Biochemist: The target is acyl-CoA thioester hydrolase YbgC, with this sequence: MVHTFPVRVYYEDTDMGGIVYHANYLRYIERARSDWVRNLGNDQNAMRDAGLIWVVQRVEADYLASAKYDDELLIETEVLKLSPARLTMGQLVKRGDTALFRAKVTAVCVQAETGRPTRLPAEIRALM

The starting minibinder is: PERRIREIYDYVYERYGKKADNPMEVKFKVEQKGDILKITMDFSWIKNGKPRPFTIDFELKVSMS

The two are predicted to dock like this:
Amino acid sequence: MVHTFPVRVYYEDTDMGGIVYHANYLRYIERARSDWVRNLGNDQNAMRDAGLIWVVQRVEADYLASAKYDDELLIETEVLKLSPARLTMGQLVKRGDTALFRAKVTAVCVQAETGRPTRLPAEIRALM
Amino acid sequence: PERRIREIYDYVYERYGKKADNPMEVKFKVEQKGDILKITMDFSWIKNGKPRPFTIDFELKVSMS
Repeated sequence: MVHTFPVRVYYEDTDMGGIVYHANYLRYIERARSDWVRNLGNDQNAMRDAGLIWVVQRVEADYLASAKYDDELLIETEVLKLSPARLTMGQLVKRGDTALFRAKVTAVCVQAETGRPTRLPAEIRALM
Repeated sequence: PERRIREIYDYVYERYGKKADNPMEVKFKVEQKGDILKITMDFSWIKNGKPRPFTIDFELKVSMS
């Protein structure tokens, strides 16, 4: 199952020529991941109250083509690999049929105070 | 090339490193294959006495002229 998340490009995301800064693709895909886990029932406020947080350990990024001001983007997120403690997601940023940016993102859950790794939330592990 | 690296560094600093207990560090690894540079940025910072590693890999096309 592929999750989708729409984003429109505004000038705050771009350089003077209206081209999206490379770092802003990371912000876009982070918003998509947050929406995805929420839709699965993951309450990040409840997690934080329990002393647990999501941590991204690695992003492997491919910058394929540029996005520009007023582009309508669609961010696709899917599970590539899942274990009880580690989640790897594939994310693709598209404009229509054109792929602009692709990433593999590896995330874990940790105790906020200690940094000790924990099992992923039950609603994520249920995807196994 | 340096601009794109700077953008990514600033994003990681603002998102994570700014909140760290100690200054964020970064190590670079650059591998060239033809006109493609593969860049690995290995960030680390300390939070509650524990290191927090974070790696970003990306590719840039370089001009050979």

All structures and binding effects discussed here are computed predictions, not experimental measurements.

How does the binder replacement F54→L, in strand 3, fare?

Structural biologist: It ranks about the same, so the starting design remains the incumbent. Phenylalanine lies against target V56, Q57, R58 and V59, while leucine reaches only V56 and Q57. A smaller hydrophobic side chain apparently suffices.

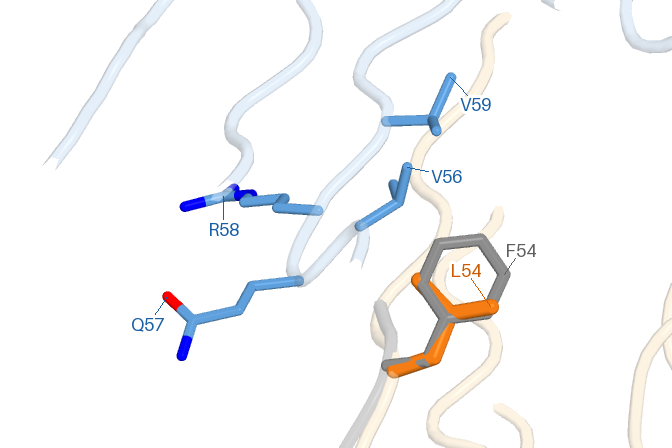
Binder F54→L, with the old side chain gray, the new one orange, and target V56, Q57, R58 and V59 blue. Dashes in these pictures mark polar contacts in a single prediction; only those that persist from model to model count as bonds in the text.

Biochemist: What about R15→N in helix 1 with F58→D in strand 3?

Structural biologist: That candidate ranks worse and cannot be placed reliably on the target. It gives up R15's salt bridge to target E30 and F58's contact with target A61 and Y63. Either loss could be responsible.

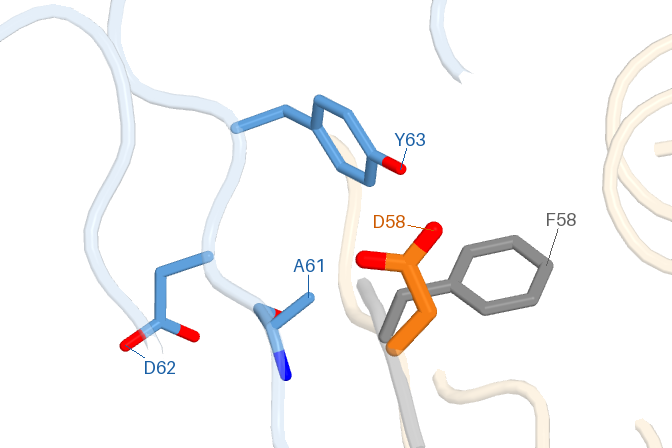
Binder F58→D, overlaid on the earlier pose, near target A61, D62 and Y63.

Biochemist: And E7→R in helix 1 with I56→V in strand 3?

Structural biologist: The pair underperforms in silico, leaving the binding geometry uncertain. In the incumbent, E7 rests against target Y21 and hydrogen-bonds to the backbone of target H22, while I56 meets target L26 and V59. The replacements' effects cannot be separated.

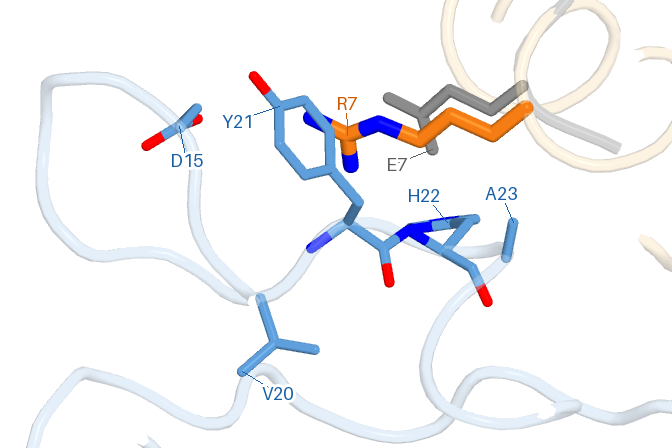
Binder E7→R, overlaid on the earlier pose, near target Y21, H22 and A23.

Biochemist: What does E59→R do in strand 3?

Structural biologist: It ranks far better and becomes the incumbent. Glutamate sits near the similarly negative target D62. Arginine forms a salt bridge there, and its backbone hydrogen-bonds to target A61 and Y63. Turning repulsion into attraction probably lets the strands pair further. Binder E7 also gains a hydrogen bond to the backbone of target A23.

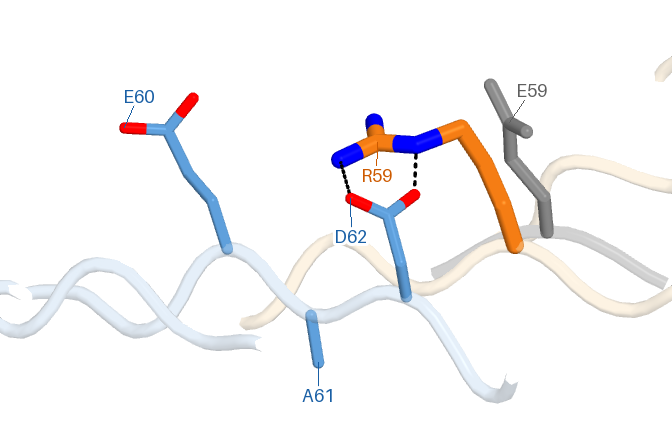
Binder E59→R beside target E60, A61 and D62.

Biochemist: How does Y16→L in helix 1 compare?

Structural biologist: It is predicted to destabilize the complex. Tyrosine only grazes target V56, and leucine makes no lasting contact. Binder T55 gains contact with target R58, while binder N48 loses its hydrogen bond to target A112. These small changes offer no clear explanation.

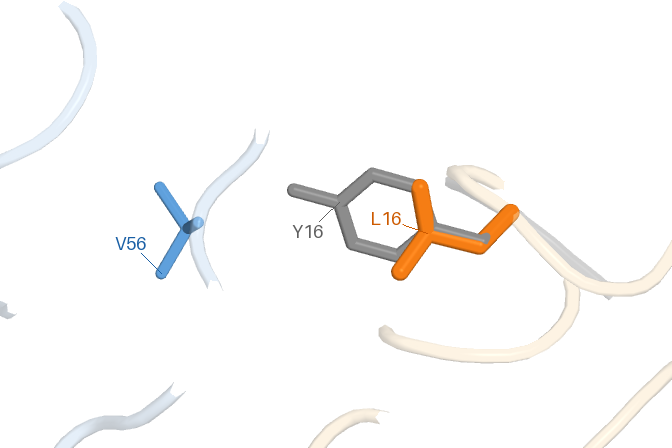
Binder Y16→L near target V56.

Biochemist: And K18→G in the same helix?

Structural biologist: It ranks worse. Neither residue holds a contact with the target, yet the binder shifts: its I8 moves from target A23 to H22 and Y63, and its N48 loses hydrogen bonds to target A112 and E113. Flexible glycine may weaken the helix.

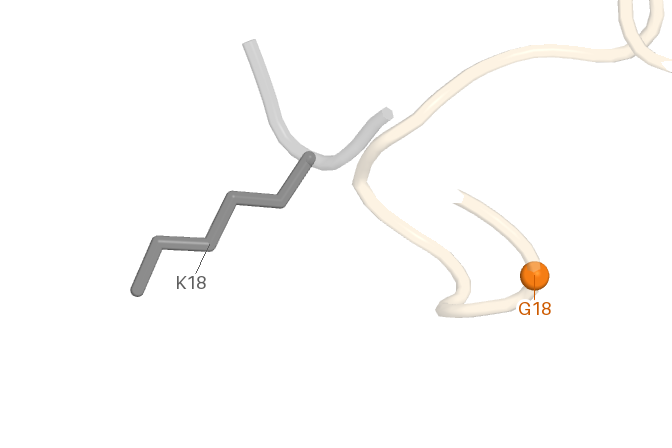
Binder K18→G, with the old binder overlaid on the new pose and no target residue close enough to show.

Biochemist: What happens with K50→I in strand 3?

Structural biologist: This candidate outperforms the incumbent in silico and takes its place. Lysine touches target T114 but lies near the positive target R116. Isoleucine settles against target E113, T114 and G115. Relief of charge repulsion may explain the gain, which comes despite binder N48 losing its hydrogen bonds to that loop.

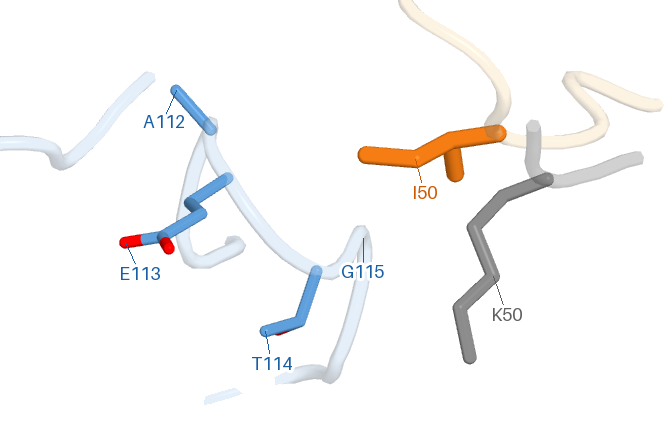
Binder K50→I beside target E113, T114 and G115.

Biochemist: What about I56→W, further along the strand?

Structural biologist: It ranks far worse. Both side chains contact target L26 and V59, but binder Y11 loses target A23 and binder F54 loses target R58. Although helix 1 gains other contacts, the bulky ring probably disturbs the surrounding fit.

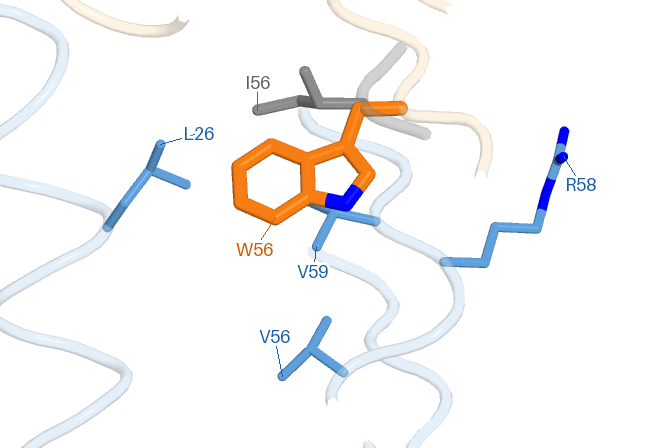
Binder I56→W among target L26, V56, R58 and V59.

Biochemist: Suppose R4→L in helix 1 comes with R52→P in strand 3?

Structural biologist: Together they are predicted to destabilize the complex greatly. Leucine keeps arginine's contact with target H22 and adds Y63, while binder position 52 remains peripheral. The binder shifts, and its I50 leaves target T114 and G115. Proline may distort the strand, but neither replacement is tested alone.

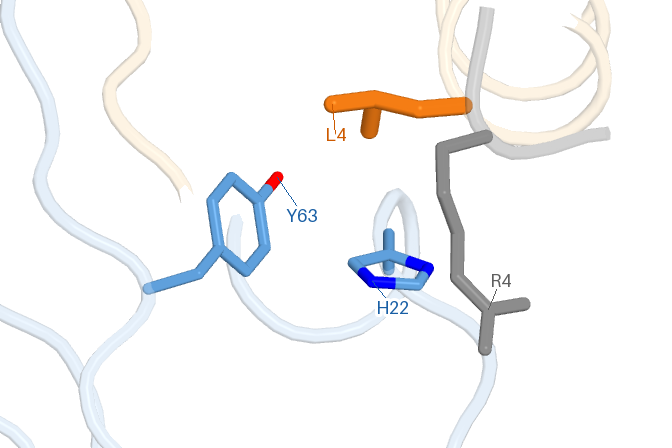
Binder R4→L beside target H22 and Y63.

Biochemist: How does T55→H in strand 3 rank?

Structural biologist: Worse than the incumbent. Both residues make backbone hydrogen bonds with target Q57 and V59 and touch target R58, though binder F54 loses its own contact with that arginine. Threonine's branched side chain may support the strand better.

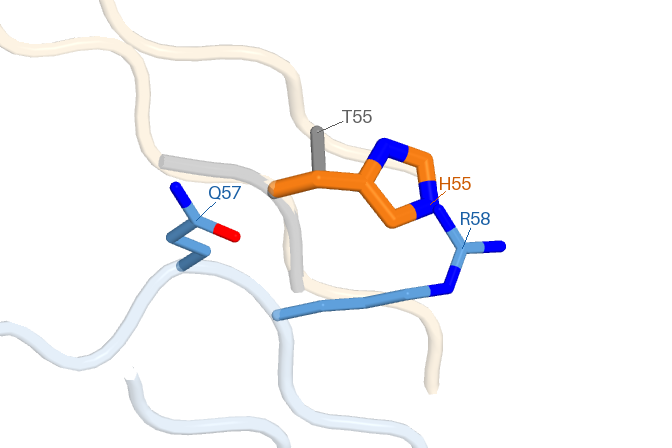
Binder T55→H beside target Q57 and R58.

Biochemist: And next door, F54→Q?

Structural biologist: It underperforms by a wide margin in silico, with no dependable placement on the target. Phenylalanine covers the target strand from V56 to V59. Since leucine is tolerated, glutamine's polarity is the likely problem.

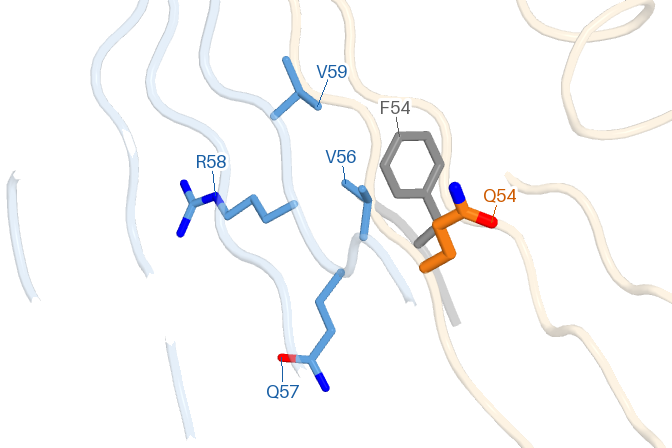
Binder F54→Q, overlaid on the earlier pose, near target V56 through V59.

Biochemist: What does R15→L do in helix 1?

Structural biologist: It is predicted to destabilize the complex. The salt bridge to target E30 disappears, and leucine finds no stable contact in return. That suggests the positive charge is useful here.

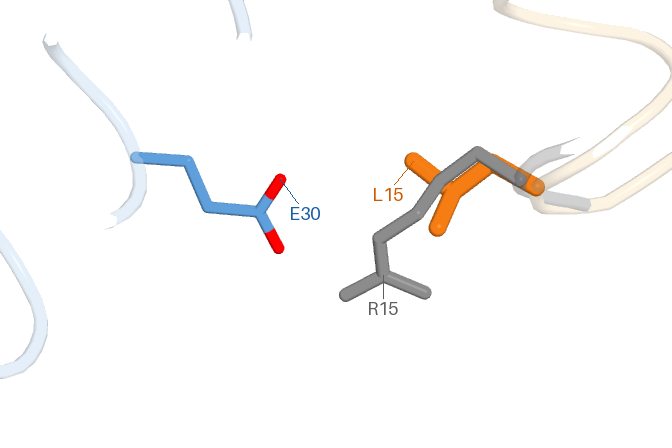
Binder R15→L near target E30.

Biochemist: Back in strand 3, how about I56→G?

Structural biologist: This candidate ranks worse. Glycine has no side chain to reach target L26 and V59, and the binder moves. Taken with tryptophan, this suggests a hydrophobic site suited to a medium-sized residue.

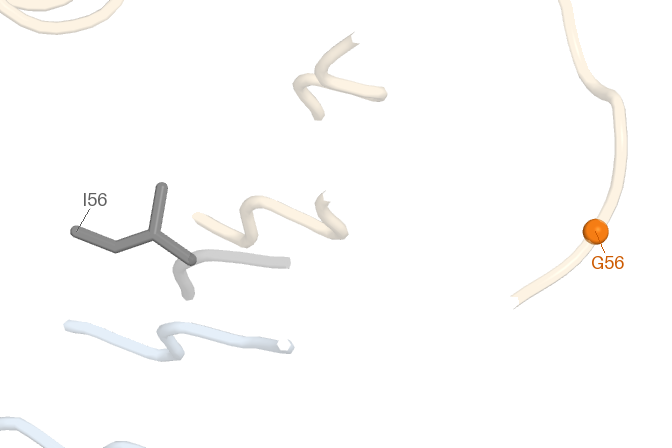
Binder I56→G, with the old binder overlaid on the new pose and no target residue near enough to draw.

Biochemist: And R3→Y, early in helix 1?

Structural biologist: The ranking is essentially unchanged, so the incumbent stays. Its arginine only brushes target D15 and Y21, and tyrosine makes no persistent contact, so there seems little to lose.

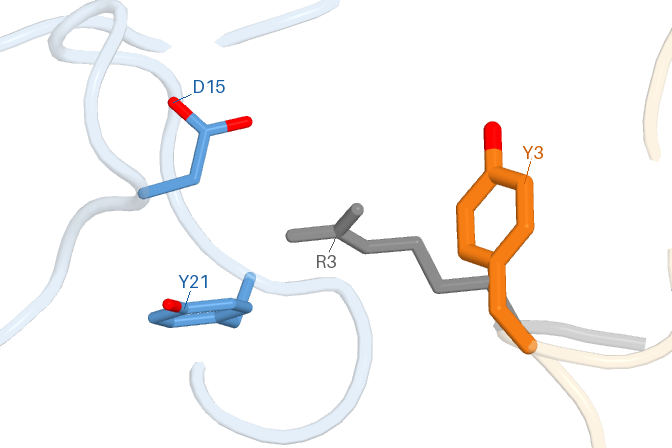
Binder R3→Y near target D15 and Y21.

Biochemist: What comes of D57→I in strand 3?

Structural biologist: It is predicted to stabilize the complex and is carried forward. Aspartate forms a salt bridge with target R58 but sits near the negative target E60. Isoleucine gives up that bridge while keeping contact with E60 and the backbone hydrogen bonds to target V59 and A61. Less repulsion and isoleucine's preference for strands plausibly outweigh the loss.

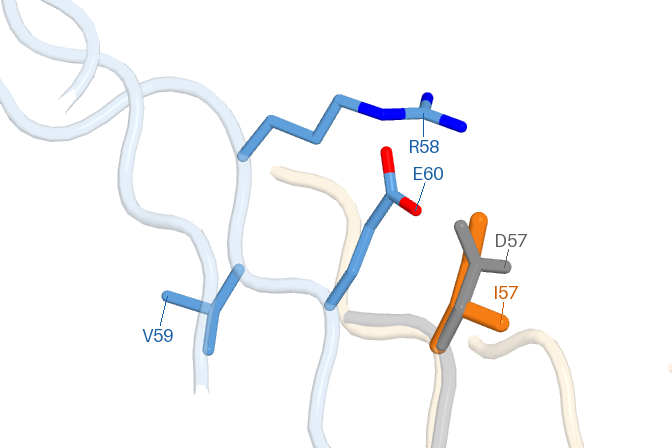
Binder D57→I beside target R58, V59 and E60.

Biochemist: How about Y13→L in helix 1 with I50→K in strand 3?

Structural biologist: The candidate underperforms in silico. Neither residue at binder position 13 engages the target steadily. Isoleucine's contact with target E113, T114 and G115 shrinks to lysine's glancing touch on T114. That agrees with the earlier comparison at position 50, though Y13→L may contribute.

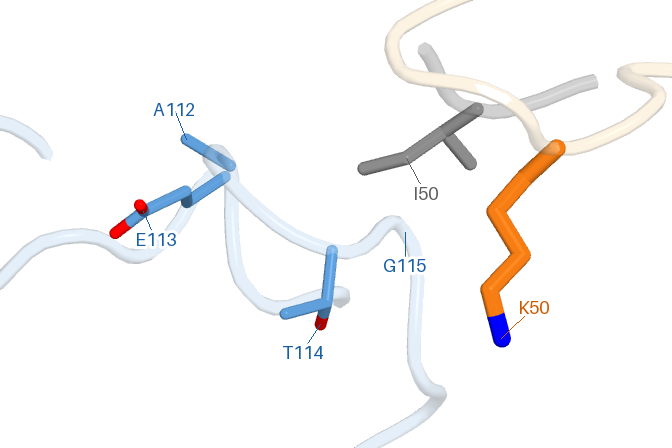
Binder I50→K beside target A112 through G115.

Biochemist: And R4→V in helix 1 with K61→P in strand 3?

Structural biologist: This pair ranks better, giving a new incumbent. Valine keeps arginine's contact with target H22, and proline lightly meets target Y63, where lysine has no steady partner. Binder E7 gains contact and a further hydrogen bond with target H22, and the backbone of binder M64 also bonds to that histidine. This may explain the gain, but neither replacement can be credited alone.

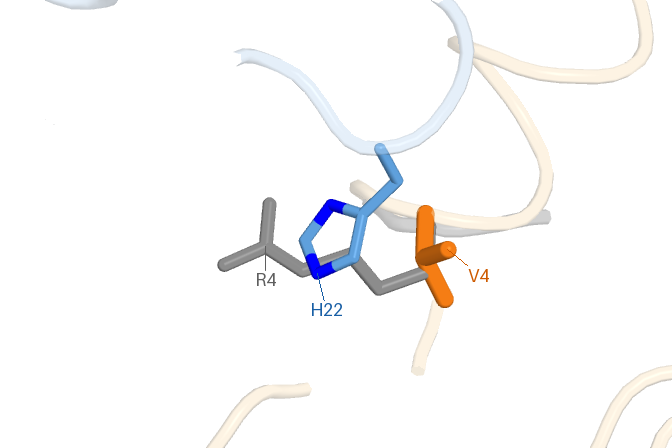
Binder R4→V beside target H22.

Biochemist: What about I50→A in strand 3?

Structural biologist: It ranks about level, and the incumbent keeps isoleucine. Alanine only skims target T114 and G115, which isoleucine lies against. So the benefit of K50→I probably comes more from removing lysine than from adding contact.

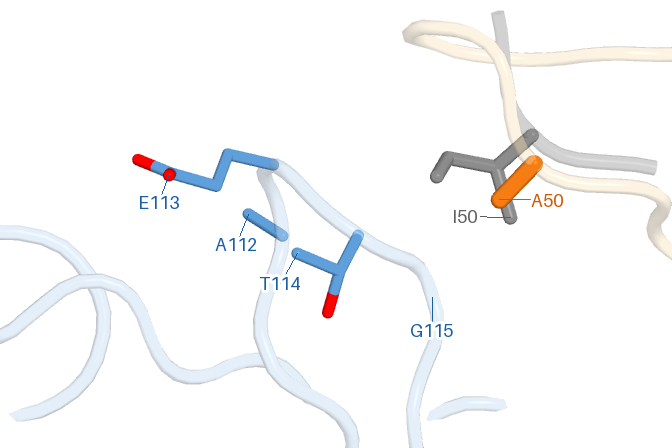
Binder I50→A beside target A112 through G115.

Biochemist: Which design is best overall?

Structural biologist: The last incumbent: PERVIREIYDYVYERYGKKADNPMEVKFKVEQKGDILKITMDFSWIKNGIPRPFTIIFRLPVSMS

It carries R4→V, K50→I, D57→I, E59→R and K61→P, ranks far better than the start, and has a confidently predicted interface.

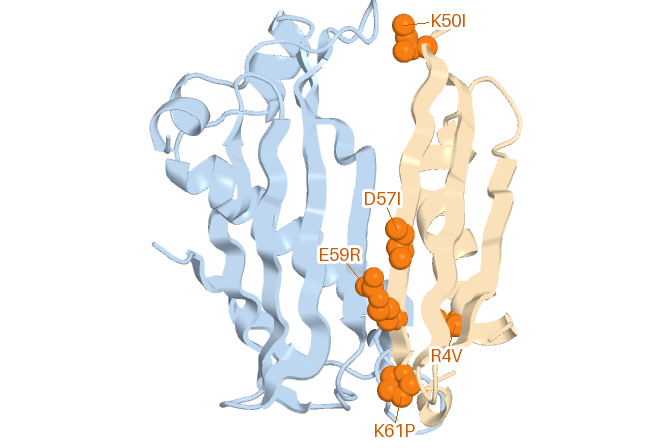
The final complex, with the target pale blue, the binder pale orange, and side chains that differ from the start as orange spheres.

Biochemist: What does this target want from a binder?

Structural biologist: The predictions favor a strand whose positions 55, 57 and 59 pair through the backbone with target Q57, V59, A61 and Y63. On the binder, they prefer threonine over histidine at 55, isoleucine over aspartate at 57, and especially arginine over glutamate at 59, opposite target D62. Hydrophobic side chains alternate with these: phenylalanine or leucine at 54, medium-sized isoleucine at 56, and phenylalanine at 58, though that position is never varied alone.

Alongside, the modelled helix places binder V4 and E7 at target H22, binder Y11 against target A23, L26, R27 and E30, and a favored positive charge, binder R15, opposite target E30. Binder position 50 accepts isoleucine or alanine.

The predictions disfavor like charges facing target E60, D62 or R116. In the binder, they also argue against polar glutamine at 54, tryptophan or glycine at 56, and leucine at 16 or glycine at 18, even though those helix positions make little or no contact with the target.